# Sequence changes in a nanobody against an M15-family D,D-carboxypeptidase

The target is a peptidase M15B and M15C family protein, a D,D-carboxypeptidase of the VanY/endolysin type from *Gallaecimonas*.

Target sequence: MSDFSSDSWPDLVLTGRYVGHLRDLGGQRLAAATASAFETLQAAARKDGFALTIASSFRDFERQEQIFSGKWRGVRPVHDDAGRPLDLAAMSDEQKLLAILRFSALPGASRHHWGTDLDLYCARAQGSAPLGLTPQEYGPGGSQHDFALWLRDAAPGFDFFLPYDQDRGGVAVEPWHLSYAPQAVPLLKRLSVGKLADTLNYGQVTGREVIVPRLEELMARFITNVSEP

Starting nanobody (VHH) sequence: QVQLVESGGGLVQAGGSLRLSCAASGSIFSIYSMGWYRQAPGKQRELVAVINREGRTLYADSVEGRSTISSDNAKNTVYLQLSSLKPEDTAVYYCNADILPPGSDGIYYEYWGQGTQVTVSS

Predicted structure:
Amino acid sequence: MSDFSSDSWPDLVLTGRYVGHLRDLGGQRLAAATASAFETLQAAARKDGFALTIASSFRDFERQEQIFSGKWRGVRPVHDDAGRPLDLAAMSDEQKLLAILRFSALPGASRHHWGTDLDLYCARAQGSAPLGLTPQEYGPGGSQHDFALWLRDAAPGFDFFLPYDQDRGGVAVEPWHLSYAPQAVPLLKRLSVGKLADTLNYGQVTGREVIVPRLEELMARFITNVSEP
Amino acid sequence: QVQLVESGGGLVQAGGSLRLSCAASGSIFSIYSMGWYRQAPGKQRELVAVINREGRTLYADSVEGRSTISSDNAKNTVYLQLSSLKPEDTAVYYCNADILPPGSDGIYYEYWGQGTQVTVSS
Repeated sequence: MSDFSSDSWPDLVLTGRYVGHLRDLGGQRLAAATASAFETLQAAARKDGFALTIASSFRDFERQEQIFSGKWRGVRPVHDDAGRPLDLAAMSDEQKLLAILRFSALPGASRHHWGTDLDLYCARAQGSAPLGLTPQEYGPGGSQHDFALWLRDAAPGFDFFLPYDQDRGGVAVEPWHLSYAPQAVPLLKRLSVGKLADTLNYGQVTGREVIVPRLEELMARFITNVSEP
Repeated sequence: QVQLVESGGGLVQAGGSLRLSCAASGSIFSIYSMGWYRQAPGKQRELVAVINREGRTLYADSVEGRSTISSDNAKNTVYLQLSSLKPEDTAVYYCNADILPPGSDGIYYEYWGQGTQVTVSS
């Protein structure tokens, strides 16, 4: 089984339930070819004055389930597009689900499950300030803006792309989020409504009774609705 | 930066109880939630319980009804009371603190303690 070909990886990789393809990189875990590509991107960033740093990489099924369940039950906040906390008690289950999916993946459907996707920042630009991963930080006037422009221009030369490069009505824009196309693109094609439904039931995911009947719609809107590399 | 120190682990007989403590120090006002995770040898780290700044809690199914998470905000300390302990509860228990920025699922500022061993004898 080739470490560079994601076509041969077990189906459990798709849903964050397999770690055998991952390499450790300074406390972060990535698929081996993604890690190698990141290291070359990092060297290029350094030459251009950016301290390219990983905020988030591989995330397993259990962690994504904890995040999603925490949001569903009100332990974790859910925000609107302006960054304001929503009052989930005032929302129907359907409204709550869509508000959560704007910024969070369903457990089993996060691109971070594959080890091909990274949330990135420039540590030098951030200093000691806590990173918010917000459009304001990466947009004009924000501390990460110059890095965001560099990242967008540089990423394709290292086989990375930004899956959430513009608002398509699904997941909000994420200027920090890179994906390694050679491994990520084939994995997305293997993910299906059936595999995701089975995984949600396996994990007894909170809200699955609302989610499962709508999975075709949700998949089309939030999962496959990404940029093309 | 946030430092987390666990205490209260040890050896206990099946059916017994144990109270774990986690004290937070440093940049604690940015912490949104604190929780407990555990890891048995050869297994992935799993959630046990989490509590947020508003006092809302979430428990893993495996410990629901047998555990209580609570906080003493004046001491910046979170407690996990475990009861009716089983040999399956044997693991290293880790305290966790999350800073969850708006609009992100990120684990960017996720702080962990060094862990405390809990061993449940049959």

The structures described here are computed models, and each outcome rests on predicted interface scores, not on measured affinities.

## CDR3 and CDR1

Step 1 introduced two CDR3 mutations into the starting nanobody, the first template: isoleucine in place of Ser104 and leucine in place of Tyr109 (residues are counted sequentially along each chain). The starting model gave no reliable placement on the target, so the contacts of the two original residues are unknown. The pair brought a predicted gain and became the new template. In the new model, Ile104 lay against the target's Phe103, Pro135 and Trp176, while Leu109 touched the target's Ala55. Added hydrophobic contact probably helped, but the two mutations were not separated.

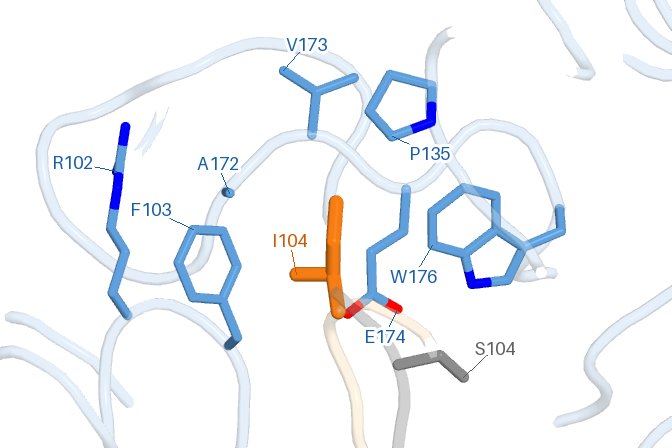
Close-up of isoleucine in place of Ser104, with the old side chain in gray, the new one in orange and target residues, including Phe103, Pro135 and Trp176, in blue. These views use one predicted model apiece and draw its polar contacts as dashes; the text goes by what most predictions agree on, which may be fewer bonds.

Step 2 combined asparagine in place of Tyr32, in CDR1, with histidine in place of Gly106, in CDR3. Tyr32 had rested on the target's Arg76 and Pro77, whereas Gly106 had made only slight contact with the target's Arg59 and Phe103. Together the mutations were predicted to be helpful, and both were carried forward. The Asn32 side chain now hydrogen-bonded to the backbone of the target's Val75, and His106 packed among the target's Phe103, Leu133 and Trp176. The whole pose also shifted: binder Asn52 gained a hydrogen bond to the backbone of Gly74, the backbone of binder Ile107 gained one to Arg76, and Ile104 left Trp176. An aromatic histidine plausibly suits a site lined by Phe103 and Trp176, though the shift blurs each mutation's share.

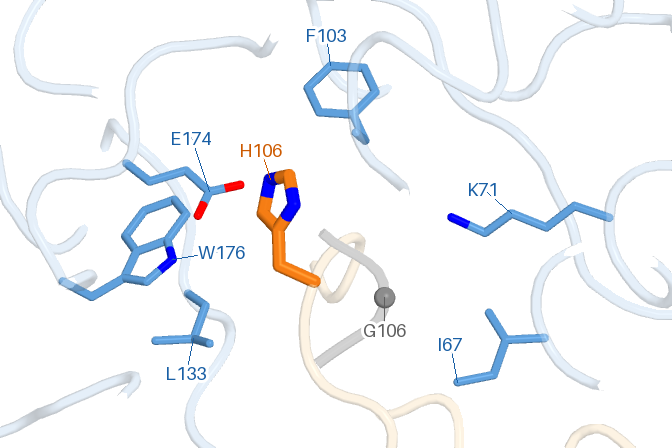
Close-up of histidine in place of Gly106, with the target's Phe103, Leu133 and Trp176 among the residues drawn.

## CDR3 positions 103 and 108

Step 3 placed lysine in place of Gly103, a CDR3 residue that only grazed the target's Thr134. A large predicted loss followed, and the template stayed as it was. The model no longer had a trustworthy pose, so no new contacts can be described. Lysine adds a long, charged side chain where there had been none, which may be hard to accommodate, but the lost contact was too small to explain the size of the drop.

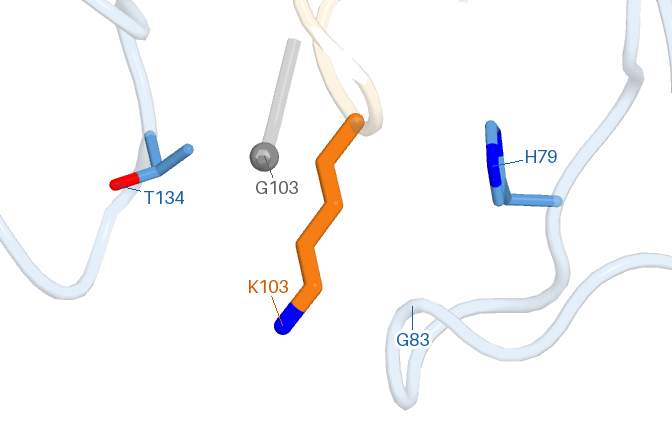
Close-up of lysine in place of Gly103, with the target's His79, Gly83 and Thr134 drawn.

Step 4 tested arginine in place of Tyr108. The tyrosine was well buried in contacts, packing on the target's Arg59, Ile67 and Arg76 and hydrogen-bonding to the target's own Ser104. This mutation was predicted to be strongly harmful and was dropped. No dependable pose remained. A likely reason is charge: the new arginine would have brought a positive group towards the target's Arg59 and Arg76.

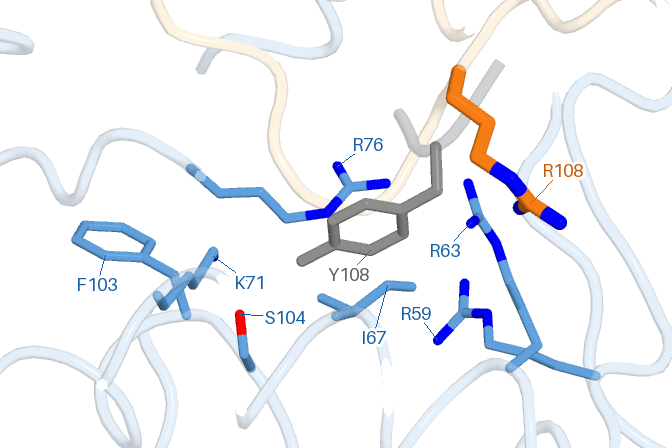
Close-up of arginine in place of Tyr108, with the target's Arg59, Ile67, Arg76 and Ser104 among the residues drawn.

## CDR2 position 58 with CDR3 position 105

In step 5, arginine in place of Leu58, in CDR2, was paired with isoleucine in place of Asp105, in CDR3. Leu58 had packed on the target's Ser69 and Arg73, and Asp105 on the target's His79. The predicted loss was large, and neither mutation was kept. The interface could no longer be placed with confidence. Like charges at Arg58 and the target's Arg73 may have contributed, but the pair does not show which mutation did the damage.

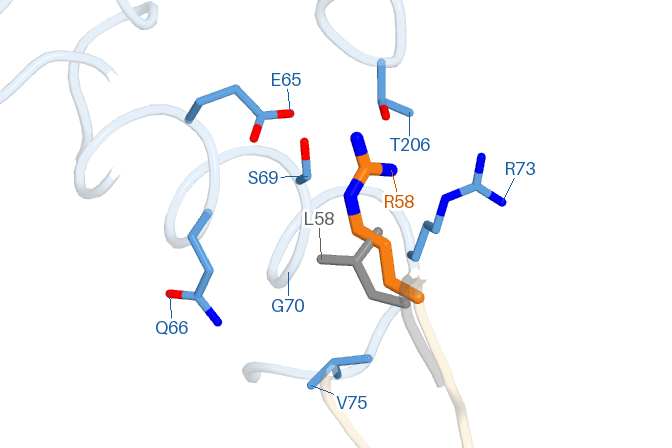
Close-up of arginine in place of Leu58, laid onto the earlier design's pose, with the target's Ser69, Arg73 and Val75 among the residues drawn.

## The aromatic and acidic side chains of CDR3

Step 6 made two CDR3 mutations, phenylalanine in place of His106 and isoleucine in place of Tyr108. His106 had sat against the target's Phe103, Leu133 and Trp176; Tyr108 still packed on Arg59, Ile67 and Arg76 and hydrogen-bonded to the target's Ser104. The pair carried a predicted loss, and the template was unchanged. Phe106 turned to the target's Ser56, Arg59 and Leu133, and Ile108 to Leu131 and Leu133. Binder Ile107 gained contact with Ile67 but lost Leu133 and its backbone hydrogen bond to Arg76. Isoleucine cannot replace tyrosine's side-chain hydrogen bond, which may be part of the cost.

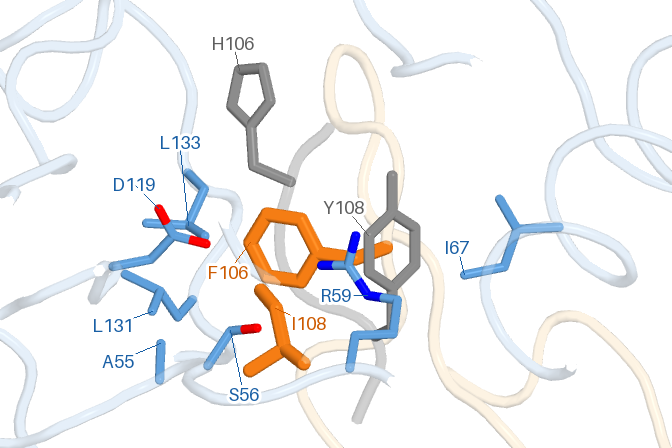
Close-up of phenylalanine in place of His106 and isoleucine in place of Tyr108, with the old binder laid onto the new pose and the target's Arg59, Ile67, Leu131 and Leu133 among the residues drawn.

Step 7 put phenylalanine in place of Glu110, which had packed on the target's Arg63 and formed a salt bridge with it. The mutation was predicted to be harmless, roughly level with the template, and was not carried forward. Phe110 packed on Arg63 and Ile67. Elsewhere, binder Arg45 formed a salt bridge with the target's Glu62 and Leu58 reached Val75, while Tyr37 lost its hydrogen bond to Gln66 and Asn52 lost those to the backbone of Gly74 and Val75. These gains and losses may have roughly cancelled.

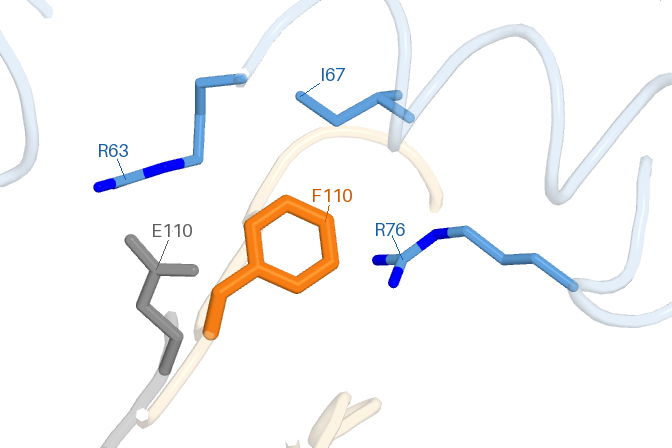
Close-up of phenylalanine in place of Glu110, with the target's Arg63, Ile67 and Arg76 drawn.

## Aliphatic CDR3 residues and CDR2

Step 8 exchanged one aliphatic side chain for another at two CDR3 positions: valine in place of Ile99 and leucine in place of Ile107. Ile99 had only brushed the target's Arg76; Ile107 had packed on Leu133 and hydrogen-bonded to Arg76 through its backbone. Little changed in the prediction, and the template was retained. Val99 made no lasting contact, while Leu107 packed on the target's Ala55, Leu131 and Leu133. The similar hydrophobic character of the new residues probably accounts for the small effect.

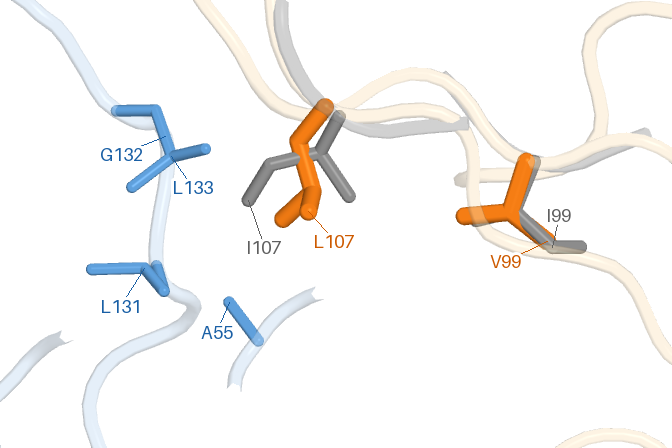
Close-up of leucine in place of Ile107 and valine in place of Ile99, with the target's Ala55, Leu131, Gly132 and Leu133 drawn.

Step 9 returned to two earlier positions, with glutamate in place of Leu58 and serine in place of Asp105. As before, Leu58 packed on the target's Ser69 and Arg73, and Asp105 on His79. The pair was predicted to be harmful, and the template stood. Glu58 found no stable partner, despite the positive charge of Arg73 nearby. The Ser105 side chain hydrogen-bonded to the backbone of the target's Gly132. The pose moved, bringing binder Gln1 to Tyr121, Ala129 and Leu131 but costing Asn32 its bond to Val75, Asn52 its bond to Gly74 and Tyr37 its packing on Gln66. Losing the hydrophobic contact of Leu58 may have mattered, though the pair leaves this open.

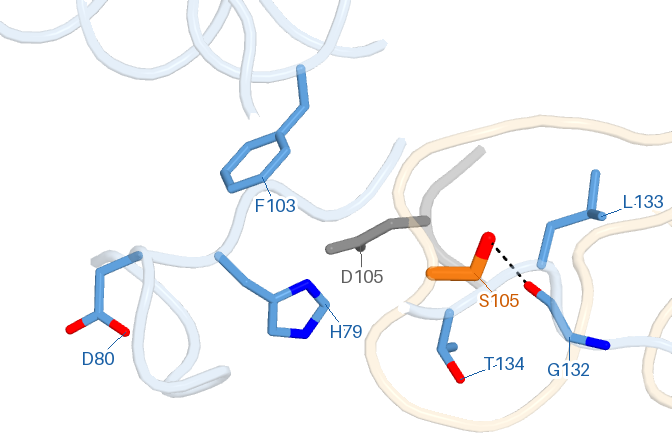
Close-up of serine in place of Asp105, with the target's His79, Phe103, Gly132 and Leu133 among the residues drawn.

Step 10 joined aspartate in place of Asn52, in CDR2, to threonine in place of Gly103, in CDR3. The Asn52 side chain had hydrogen-bonded to the backbone of the target's Gly74 and Val75 and packed on Val75; Gly103 again only skimmed Thr134. The result was a large predicted loss, with no reliable pose, and both mutations were discarded. Aspartate is close to asparagine in size but carries a charge in place of a neutral amide, which may not suit those backbone contacts. The threonine could equally be responsible.

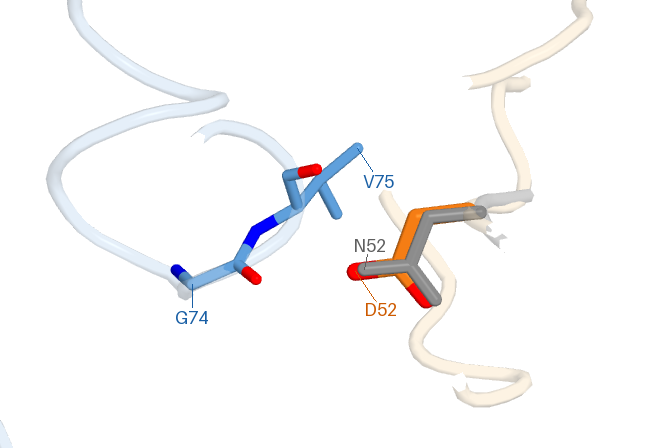
Close-up of aspartate in place of Asn52, laid onto the earlier design's pose, with the target's Gly74 and Val75 drawn.

## CDR3 residues near Arg63 and His79

Step 11 changed two acids to their amides: asparagine in place of Asp105 and glutamine in place of Glu110. Asp105 had packed on the target's His79, and Glu110 had held its salt bridge with Arg63. This pair gave a predicted gain, and both amides entered the template. Asn105 now touched Gly132, and Gln110 kept Arg63 through packing and a hydrogen bond. Binder Ile104 reached His79, His106 formed a backbone-to-backbone hydrogen bond with Gly132, and the backbone of Tyr108 bonded to Arg63. Neutral polar side chains seem sufficient here, but the gain cannot be divided between the two.

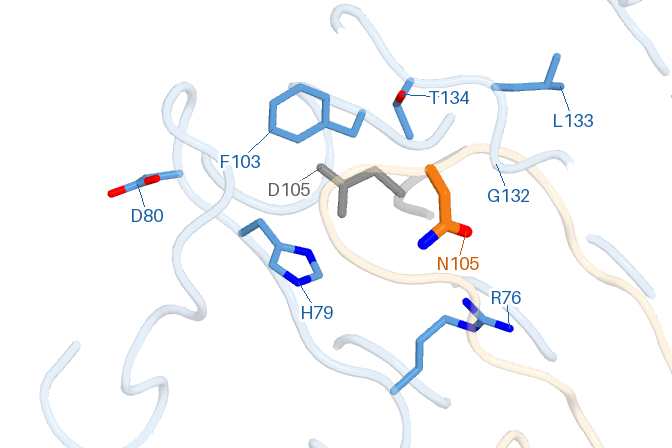
Close-up of asparagine in place of Asp105, with the target's His79, Phe103, Gly132 and Leu133 among the residues drawn.

Step 12 paired leucine in place of Asp98 with aspartate in place of Ile104. Asp98 had formed salt bridges with the target's Arg63 and Arg76, and Ile104 had packed on His79, Gly83 and Phe103. A severe predicted loss resulted; the template was kept and the modelled pose became unreliable. Leucine cannot pair with the two arginines, a probable contributor, although the change at 104 was not tested apart from it.

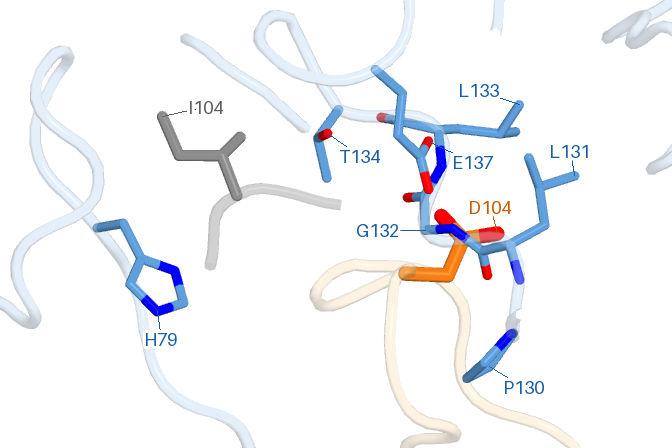
Close-up of aspartate in place of Ile104, laid onto the earlier design's pose, with the target's His79, Leu131, Gly132 and Thr134 among the residues drawn.

## CDR1 position 32 and CDR3 positions 108 and 104

Step 13 set phenylalanine in place of Asn32 and aspartate in place of Tyr108. The Asn32 side chain had bonded to the backbone of the target's Val75. Tyr108 had packed on Ile67 and Arg76, hydrogen-bonded to Lys71 and the target's Ser104, and bonded to Arg63 through its backbone. The pair was predicted to be very harmful, and the template did not change. Phe32 packed on Val75, Arg76 and Pro77, and Asp108 formed salt bridges with Arg59 and Arg63. Yet Tyr37 lost Gln66, Asn52 lost its bond to Gly74, and His106 lost its backbone bond to Gly132. The new salt bridges evidently did not make up for the rest, perhaps because aspartate lacks tyrosine's broad aromatic surface.

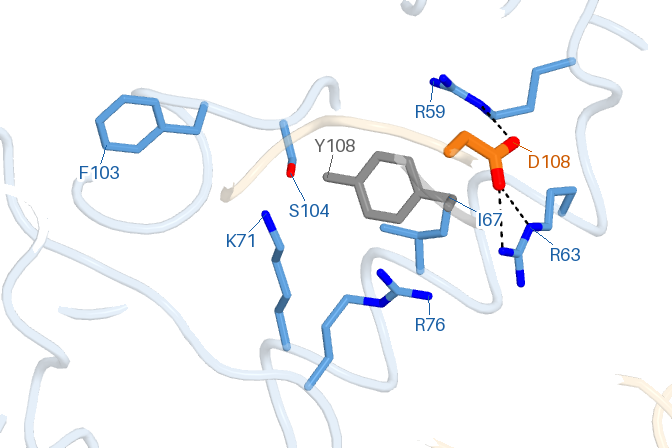
Close-up of aspartate in place of Tyr108, with the target's Arg59, Arg63, Ile67 and Lys71 among the residues drawn.

Step 14 made a single mutation, serine in place of Ile104, restoring the residue of the starting sequence. Ile104 had packed on the target's His79, Gly83 and Phe103. The change was predicted to be helpful and was carried forward. The Ser104 side chain hydrogen-bonded to the backbone of Gly132, and its own backbone bonded to His79. Neighbouring Asn105 gained a backbone bond to Lys71 and a side-chain bond to the backbone of His79, while Gln110 lost its hydrogen bond to Arg63 and His106 its backbone bond to Gly132. A small polar side chain probably fits these polar contacts better than isoleucine.

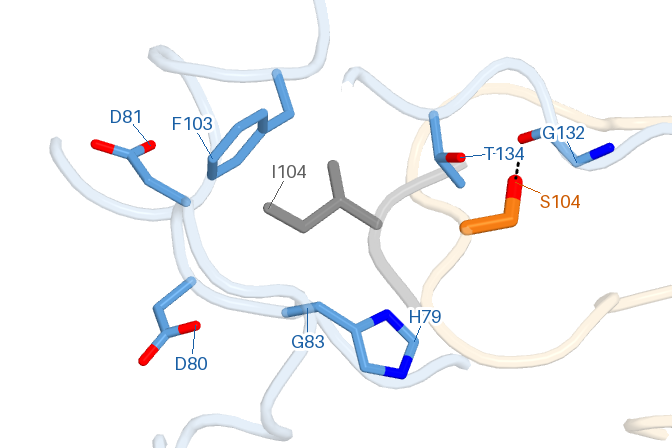
Close-up of serine in place of Ile104, with the target's His79, Gly83, Phe103 and Gly132 among the residues drawn.

The best design overall was the template left by step 14, a large predicted gain over the starting nanobody. It differs from the start by Asn32, Asn105, His106, Leu109 and Gln110.

Best design sequence: QVQLVESGGGLVQAGGSLRLSCAASGSIFSINSMGWYRQAPGKQRELVAVINREGRTLYADSVEGRSTISSDNAKNTVYLQLSSLKPEDTAVYYCNADILPPGSNHIYLQYWGQGTQVTVSS

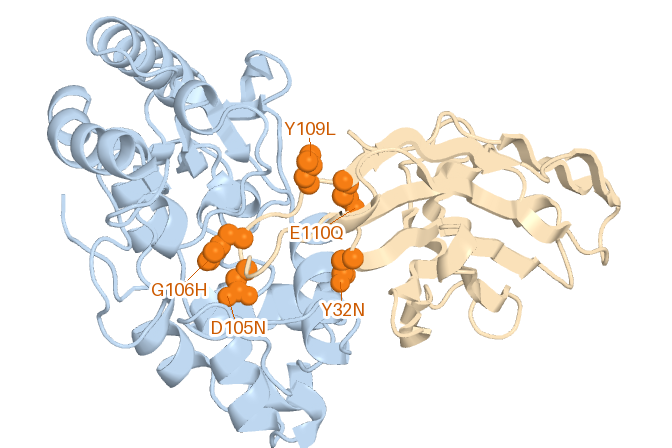
The whole final complex, with the target in pale blue, the binder in pale orange and the side chains that differ from the start shown as orange spheres.

## What this target wants from a binder

The predictions favor a CDR3 that meets the target's arginine-rich helices with an acid and an aromatic residue. Asp98 pairs with Arg63 and Arg76, and its only replacement came with a large predicted loss, in a pair. Tyr108 is the best-supported position: arginine alone was strongly harmful, and isoleucine and aspartate fared badly in pairs. Extra positive charge here is best avoided.

Next to it, the predictions favor histidine at 106, facing Phe103, Leu133 and Trp176, and small or neutral polar residues at 104 and 105, near His79 and Gly132. Serine outdid isoleucine at 104 in a direct comparison, so the first step's gain may have owed more to Leu109 or to the combination. Gly103 is best left alone, since lysine there was strongly harmful by itself. Positions 99 and 107 appear to accept similar aliphatic residues, and 110 tolerates varied side chains that still pack on Arg63.

From CDR1 and CDR2, asparagines at 32 and 52 are favored for reaching the backbone of Gly74 and Val75, and a hydrophobic leucine at 58 for lying against Arg73. Charged residues at 52 and 58 are worth avoiding, with some doubt, because each was tested only alongside another mutation.